Researcher: The target is a restriction endonuclease type IV Mrr domain-containing protein from an unclassified Methanosphaera.

Target sequence: MDFSIMENETTLKSKEKYIKDDYFNLLVNYAVKFHDCYDVHEIIKNLFELYSIDEYKTFFENKILSNTKYNEVYFEIYNLFCEWKPYSYYNMGNCRGAFLEEFTYHLLKKLYDTGNVYKESNIILDDYSSHNWDVILIFNDIFKAIECKFSSYSIQTKHVNQIKGFKNKFNKFNVYLVSYDYKDAILDALTIITNNNPDEILDMINIISIENLIKENPFEINRFNSRLI

Starting binder: MKEKLLDFILRLIEERKTDETIIFEVVEFLKGETAEEAEEVLMELYAEVEANGEYDDIEAPQGNSIQSIVLRLLRIYYRRRRR

Computed backbone of the complex, before any changes:
Amino acid sequence: MDFSIMENETTLKSKEKYIKDDYFNLLVNYAVKFHDCYDVHEIIKNLFELYSIDEYKTFFENKILSNTKYNEVYFEIYNLFCEWKPYSYYNMGNCRGAFLEEFTYHLLKKLYDTGNVYKESNIILDDYSSHNWDVILIFNDIFKAIECKFSSYSIQTKHVNQIKGFKNKFNKFNVYLVSYDYKDAILDALTIITNNNPDEILDMINIISIENLIKENPFEINRFNSRLI
Amino acid sequence: MKEKLLDFILRLIEERKTDETIIFEVVEFLKGETAEEAEEVLMELYAEVEANGEYDDIEAPQGNSIQSIVLRLLRIYYRRRRR
Repeated sequence: MDFSIMENETTLKSKEKYIKDDYFNLLVNYAVKFHDCYDVHEIIKNLFELYSIDEYKTFFENKILSNTKYNEVYFEIYNLFCEWKPYSYYNMGNCRGAFLEEFTYHLLKKLYDTGNVYKESNIILDDYSSHNWDVILIFNDIFKAIECKFSSYSIQTKHVNQIKGFKNKFNKFNVYLVSYDYKDAILDALTIITNNNPDEILDMINIISIENLIKENPFEINRFNSRLI
Repeated sequence: MKEKLLDFILRLIEERKTDETIIFEVVEFLKGETAEEAEEVLMELYAEVEANGEYDDIEAPQGNSIQSIVLRLLRIYYRRRRR
């Protein structure tokens, strides 16, 4: 199949500040290394979404200290957020979106170590150009195009329409929606924005929620039905 | 109603209220409406804020857009109707 990948250099450059941030990179590394640990994802998700230091402390006490099993990784992530997030001055919507993209990128590189993984790229086929994909994997005859939405509430009608348009033009790619959110929240979001008609988009995409990330390979294709239910 | 609700949400964001406070205040604002009426107003608001780029750069203190907050509100009423 003859297609090409065109990276969006302006968008990649706008995200360089996150990739150069040592704290940001440590968080991505924790998420990749412990991708099969549900609590790591839930802790990172909540600490990105919580606002005040008091909320951080309450979350840590309720989630970690109330458990008889203490995990040094959870404590390290909590301390990292306390030392980093209040002082970064980042737009947090953009920052955590970049986190999910970097996490997805590096996880795919780990799972498909000889594969080509691209960020912020269009897929070009003949005279057609797709919209910008957050992550693309090319590994032998495996073609994956990934949208990343940190919160299920960030999913919009335009994203659904872009995916439908892509699948109508080019169906060789397996399309994924990766969200750092719970499966029921993602399904509700898709149901609401499609006016209770989610079946078409659900037939076109593979949804990856934080519950799915703990699989050995969350991107493994279920040939029969890969939708979250 | 939609215009008043949008102005109310924008003011709460300008006042740097949390998402939880915004959601609570909007639910109180809509308490005189049926769940169907509230959902309808919120869907109209969602469509407007999604279509109008003027709102794309507005961010609540927790990093969420207006679109995200309205969709979270829609989920509340969607869940109420399904119970």

All structures and binding outcomes here are computed, not measured.

In the first step, would E50D likely compromise the binder's hold?

Modeller: Yes, the predicted hold weakens. The binder's Glu50, in helix 3, lies against the target's Gln156 and hydrogen-bonds to the backbone and side chain of Thr157. Aspartate keeps the charge but only grazes these residues, probably because it is one carbon shorter.

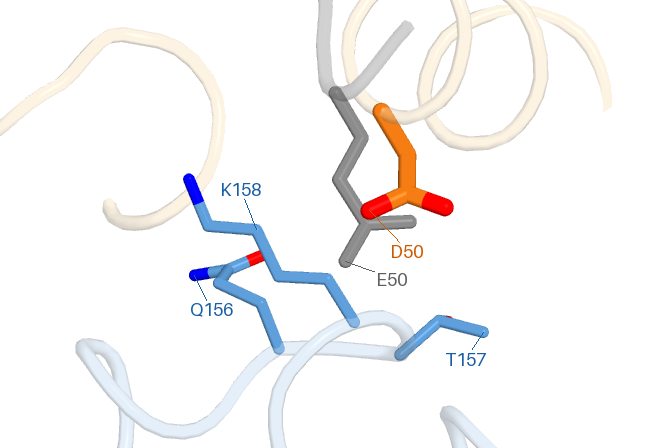
E50D beside the target's Gln156, Thr157 and Lys158, with the old side chain gray, the new one orange and target residues blue. Only one of the repeated predictions is pictured each time, with dashes for its possible hydrogen bonds; the text follows the consensus of the predictions, so the two can differ.

Researcher: My claim is that S68A and its parent, the best design so far, bind about equally. True or false?

Modeller: False; the variant is predicted to bind better and becomes the parent. In binder helix 4, Ser68 rests against the target's Tyr153 and hydrogen-bonds to its backbone. Alanine gives up that bond but keeps the packing, while the binder's Gly63 gains a backbone hydrogen bond to the target's Arg96. A small, nonpolar, helix-favouring residue plausibly suits this spot.

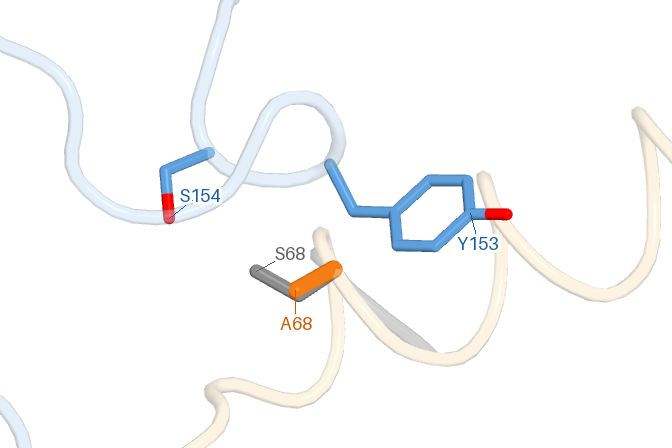
S68A beside the target's Tyr153 and Ser154.

Researcher: Does P61A with L71M and R72K retain, exceed or fall short of the parent's binding?

Modeller: It is predicted to fall short. The binder's Ala61 still meets the target's Tyr51, and Lys72 still meets Tyr153. Met71 keeps the target's Tyr153 and Ile192 but loses Ile193, and the binder's Arg75 loses its salt bridge to Asp184. No single mutation can take the blame.

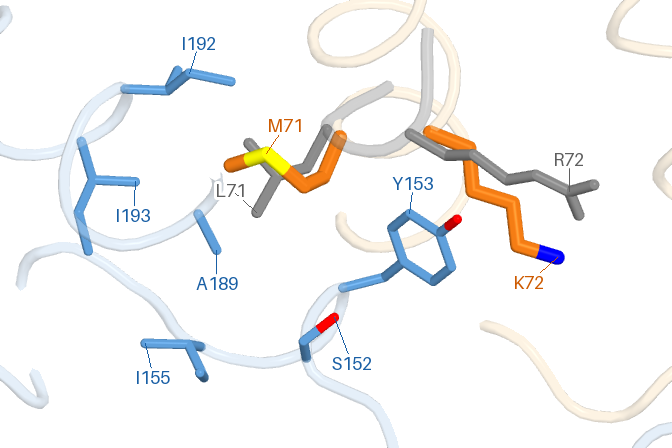
L71M and R72K near the target's Tyr153, Ile192 and Ile193.

Researcher: What does R75A do to complex formation?

Modeller: Complex formation is predicted to be disfavoured. From binder helix 4, Arg75 forms salt bridges with the target's Asp184 and Asp188, hydrogen-bonds to Tyr153, and lies along Tyr153, Ala185 and Ile192. Alanine keeps only a contact with Tyr153, leaving the acidic patch short of a positive partner.

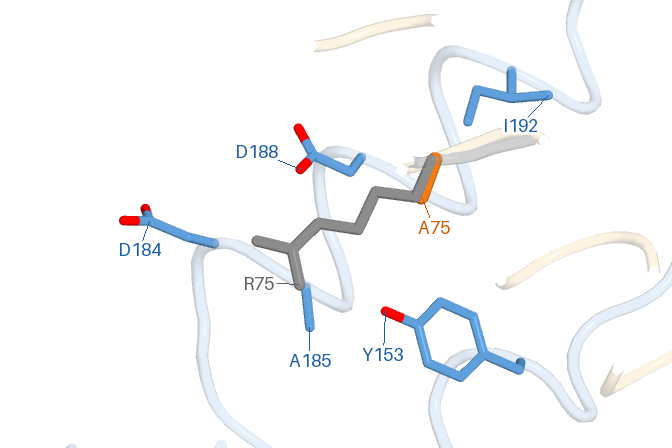
R75A near the target's Tyr153, Asp184 and Asp188.

Researcher: Would L71V likely loosen the hold?

Modeller: Yes, it likely would. The binder's Leu71, also in helix 4, nestles among the target's Tyr153, Ile192 and Ile193. The shorter valine reaches only Tyr153. Hydrogen bonds from the binder's Tyr46 and Glu50 also change partners, suggesting a shift in the fit.

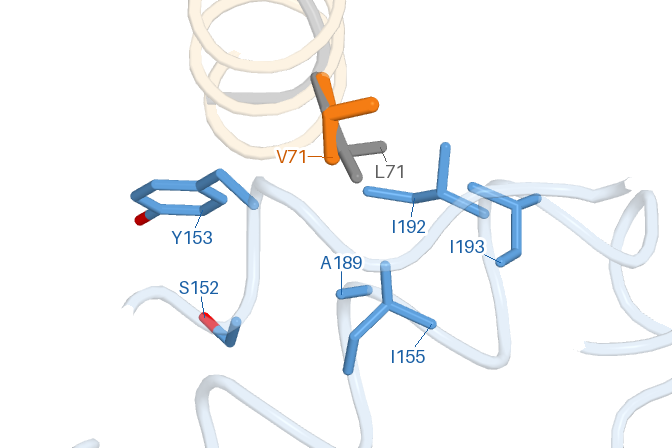
L71V near the target's Tyr153, Ile192 and Ile193.

Researcher: Suppose I say A68V binds about as well as the parent.

Modeller: The prediction disagrees: it binds worse. Valine still touches the target's Tyr153, but the binder's Tyr46 and Glu50 rearrange their hydrogen bonds as they do with L71V. The extra bulk may nudge the binder out of place.

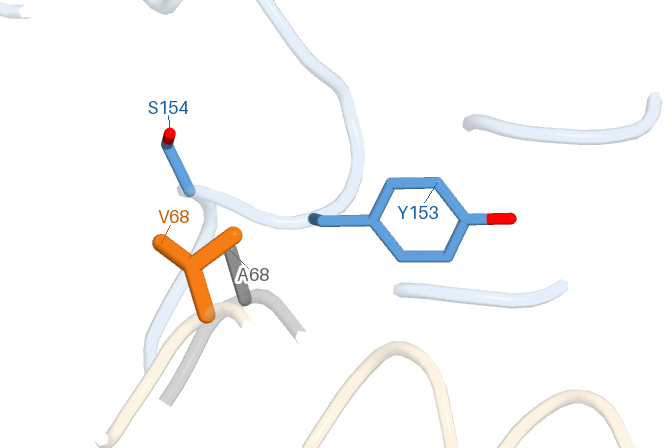
A68V beside the target's Tyr153 and Ser154.

Researcher: Does L71I match, beat or trail the parent?

Modeller: It trails far behind in predicted binding. Isoleucine keeps the target's Tyr153 and Ile193 but loses Ile192, and the same hydrogen bonds rearrange. Like valine, it branches next to the backbone, so shape seems to matter as well as hydrophobicity. The contacts don't explain why its penalty is larger.

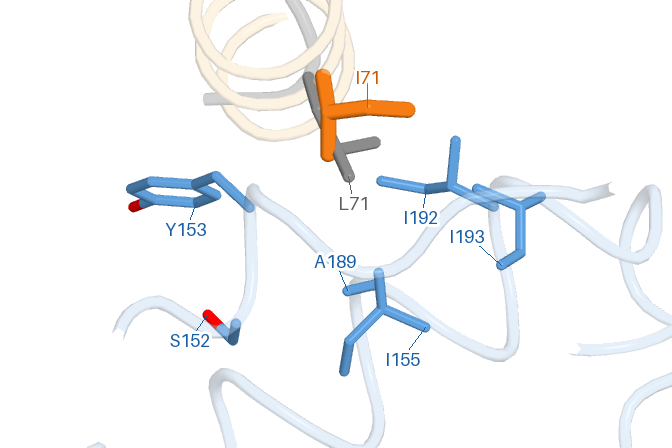
L71I near the target's Tyr153, Ile192 and Ile193.

Researcher: What is the forecast for the complex with A68L?

Modeller: It is predicted to be strongly disfavoured. The binder's Ala68 fits against the target's Tyr153, but with leucine no reliable binding arrangement emerges. Taken with valine, this suggests there is room for only a small side chain.

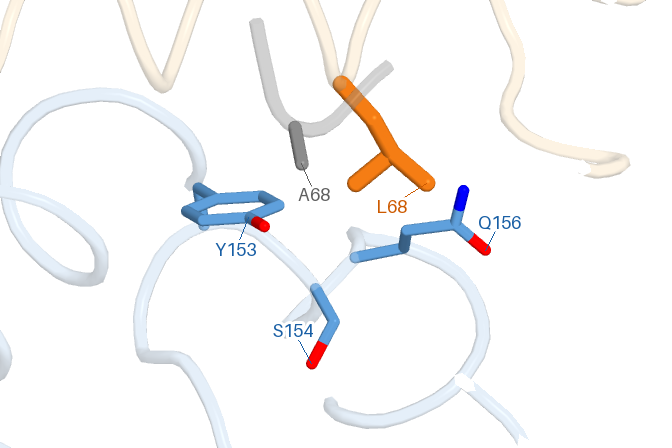
A68L near the target's Tyr153, Ser154 and Gln156.

Researcher: Is E59N likely to weaken the grip?

Modeller: Yes, a weaker grip is expected. Glu59, in the binder loop before helix 4, hydrogen-bonds to the target's Asn91, which the shorter, neutral asparagine only brushes. The binder's Gln67 gains contacts, but these apparently don't offset the losses, which include the bond between its Gly63 and the target's Arg96.

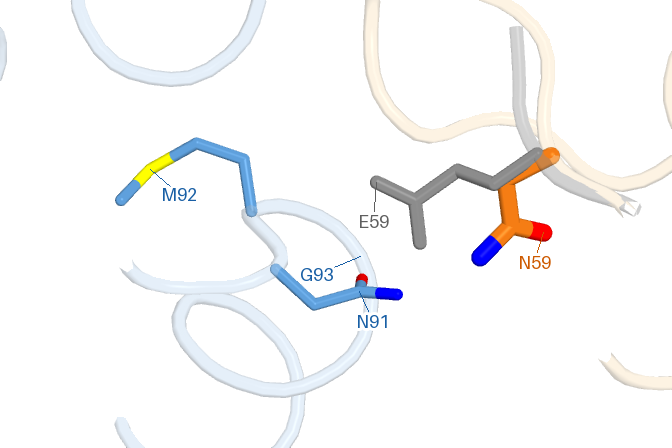
E59N near the target's Asn91, Met92 and Gly93.

Researcher: True or false: R72F and the parent bind about equally?

Modeller: False; the variant is predicted to bind far worse. The binder's Arg72 lies against the target's Tyr153. Phenylalanine might seem a natural partner for that ring, yet the variant has no dependable placement on the target. A rigid ring may fit badly where a flexible, charged chain can adapt.

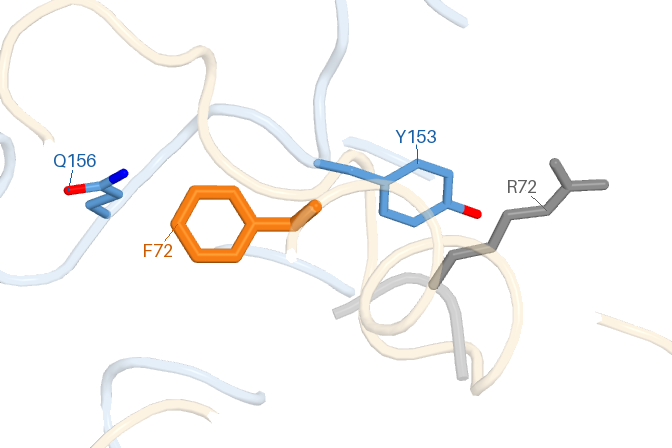
R72F, laid onto the earlier design's pose, near the target's Tyr153 and Gln156.

Researcher: Where does G63T stand against the parent?

Modeller: Far below it in predicted binding. The backbone of the binder's Gly63 hydrogen-bonds to the target's Arg96, and with threonine the complex can't be modelled with confidence. Glycine permits backbone angles that threonine resists, and this loop may need them.

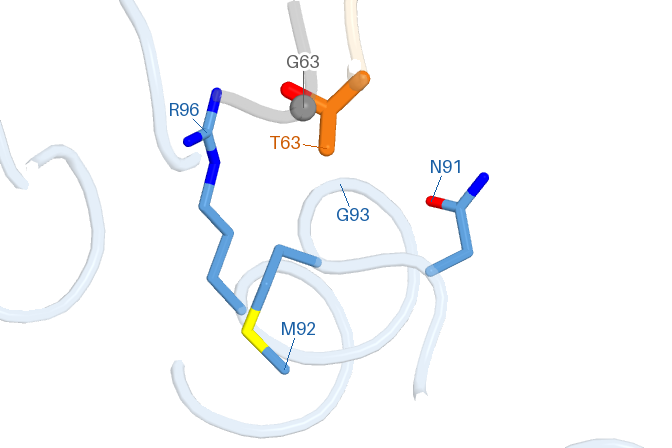
G63T near the target's Asn91, Met92, Gly93 and Arg96.

Researcher: Predict the effect of Q62N on complex formation.

Modeller: Formation is predicted to be favoured, and this variant becomes the parent. In the binder's loop, Gln62 touches the target's Tyr51 and bonds through its backbone to Arg96. Asparagine keeps both and adds hydrogen bonds to the backbone of the target's Phe48 and Glu49, so the shorter amide seems better placed. The binder's Gln67 also gains a bond to the target's Gln156, though Gly63 loses its bond to Arg96.

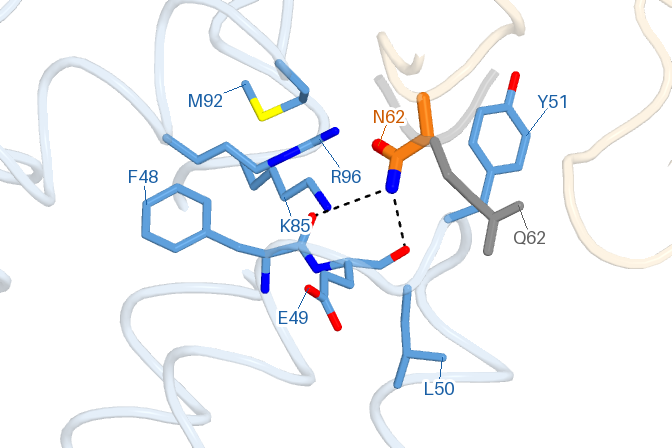
Q62N near the target's Phe48, Glu49, Tyr51 and Arg96.

Researcher: Would R75H likely compromise the hold?

Modeller: Yes, severely, according to the prediction. Histidine makes plenty of contact, even hydrogen-bonding to the backbone of the target's Ala189. But it is short and mostly uncharged, and the salt bridges to the target's Asp184 and Asp188 disappear. Extra packing seems a poor substitute for them.

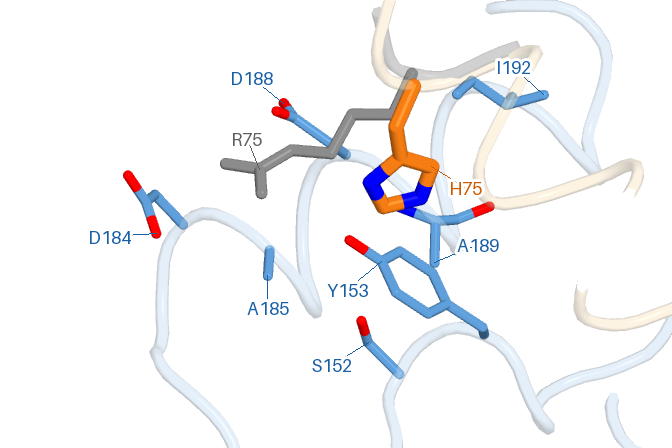
R75H near the target's Tyr153, Asp184, Asp188 and Ala189.

Researcher: I claim that M43N, E59Y and R72Y together leave binding about equal.

Modeller: False; predicted binding is far worse, with no trustworthy docked structure. In the parent, Met43 skims the target's Ile192, Glu59 bonds to Asn91 and Arg72 meets Tyr153. A ring at binder position 72 echoes R72F, but this step can't separate the mutations.

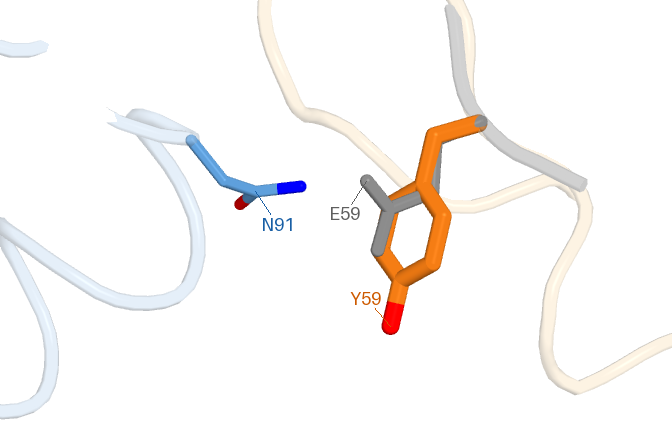
E59Y, laid onto the earlier design's pose, near the target's Asn91.

Researcher: Does N62S retain, exceed or fall short of the parent's binding?

Modeller: It falls short in the prediction. Serine keeps the backbone bond to the target's Arg96 but loses Phe48, Glu49 and Tyr51. With glutamine also behind asparagine, this position appears to want an amide of just the right length.

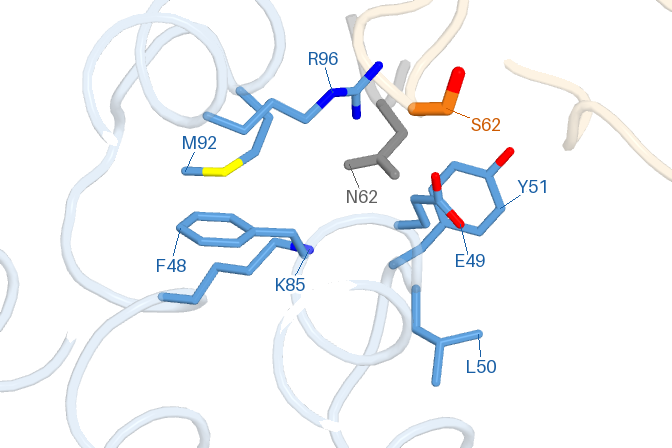
N62S near the target's Phe48, Glu49, Tyr51 and Arg96.

Researcher: How do E39Y, N64D and Q67H together affect the complex?

Modeller: The complex is predicted to be favoured, and all three carry forward into the parent. In the binder's loop, Asp64 turns asparagine's hydrogen bond with the target's Arg96 into a salt bridge. His67 stays against the target's Gln156 but gives up glutamine's hydrogen bonds to Tyr153, Ile155 and Gln156. Tyr39 just grazes the target's Ile192, where glutamate had no lasting contact. The charge pair is a plausible contributor, but no variant isolates it.

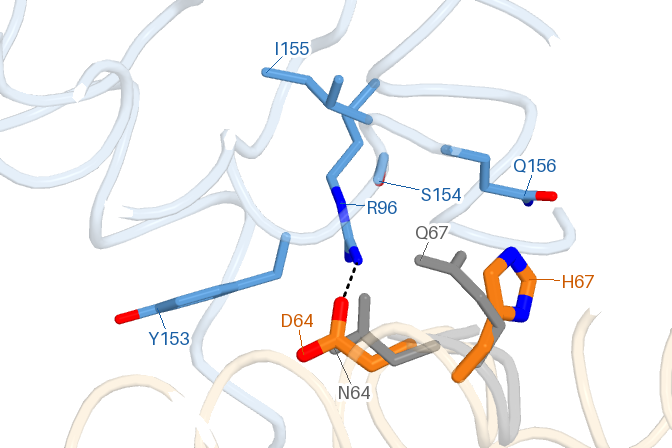
Q67H and N64D near the target's Arg96, Tyr153 and Gln156.

Researcher: Would R75H likely weaken the hold of this new parent?

Modeller: Yes, the predicted loss is again large. Histidine touches the target's Ser152, Tyr153, Ala189 and Ile192, but arginine's salt bridges and its hydrogen bond to Tyr153 are gone. The binder's distant Pro61 also loses the target's Tyr51, suggesting that the disturbance spreads.

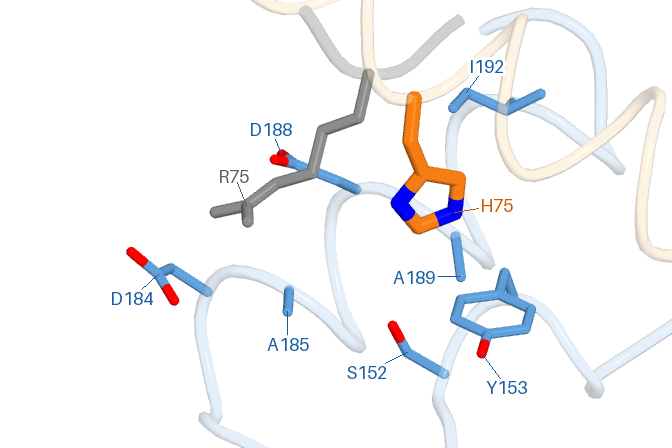
R75H near the target's Ser152, Tyr153, Asp184 and Asp188.

Researcher: True or false: G53P with E59Q and R75H binds about as well as the parent?

Modeller: False; it is predicted to bind far worse. Binder position 53 has no persistent target contact before or after, and Gln59 preserves the hydrogen bond to the target's Asn91. His75 hydrogen-bonds to the target's Asp188 but forms no salt bridge. R75H alone causes a large drop, so it could account for this one, though the other mutations may contribute.

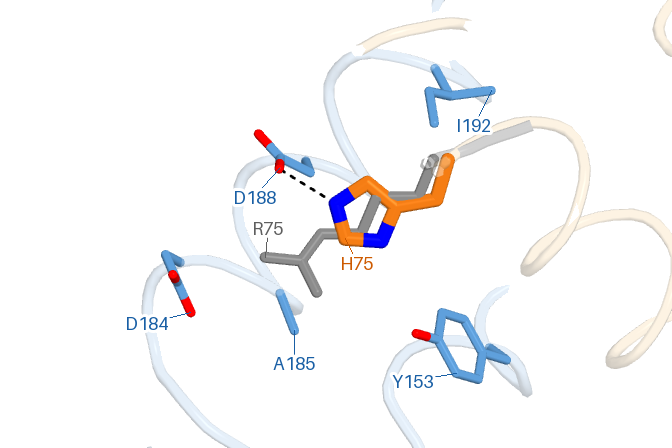
R75H near the target's Tyr153, Asp184, Ala185 and Asp188.

Researcher: Which design comes out best overall?

Modeller: The one carrying E39Y, Q62N, N64D, Q67H and S68A. Its modelled interface is confident, and it is predicted to bind far better than the start.

Final binder: MKEKLLDFILRLIEERKTDETIIFEVVEFLKGETAEEAYEVLMELYAEVEANGEYDDIEAPNGDSIHAIVLRLLRIYYRRRRR

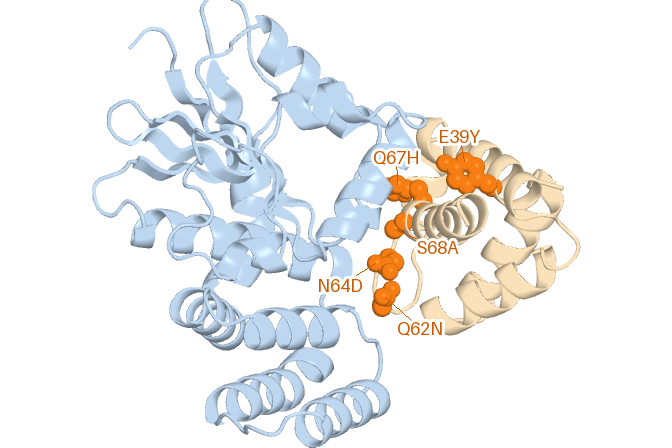
The whole final complex, with the target pale blue, the binder pale orange and side chains that differ from the start as orange spheres.

Researcher: So what does this target want from a binder?

Modeller: The predictions favour a helix fitted closely against the target's Tyr153, Ile192 and Ile193. On the binder, that means a small alanine at 68, leucine at 71 and arginine at 72, with Leu74 and Tyr78 extending the hydrophobic contact. The target's Asp184 and Asp188 call for long, positive side chains, supplied by the binder's Arg75 and Arg79.

Beside this helix, the binder's Tyr46 bonds to the backbone of the target's Ile155, and Glu50 has the length to reach Thr157. In the binder's loop, the predictions favour Glu59 facing the target's Asn91, Asn62 against the backbone of Glu49, and glycine at 63. Asp64 complements the target's Arg96, although its benefit appears only in combination.

They disfavour bulk at binder position 68, valine or isoleucine at 71, an aromatic ring at 72, threonine at 63 and loss of the long positive side chain at 75. Shortening Glu50, Glu59 or Asn62 also weakens predicted binding, even when the replacement stays polar.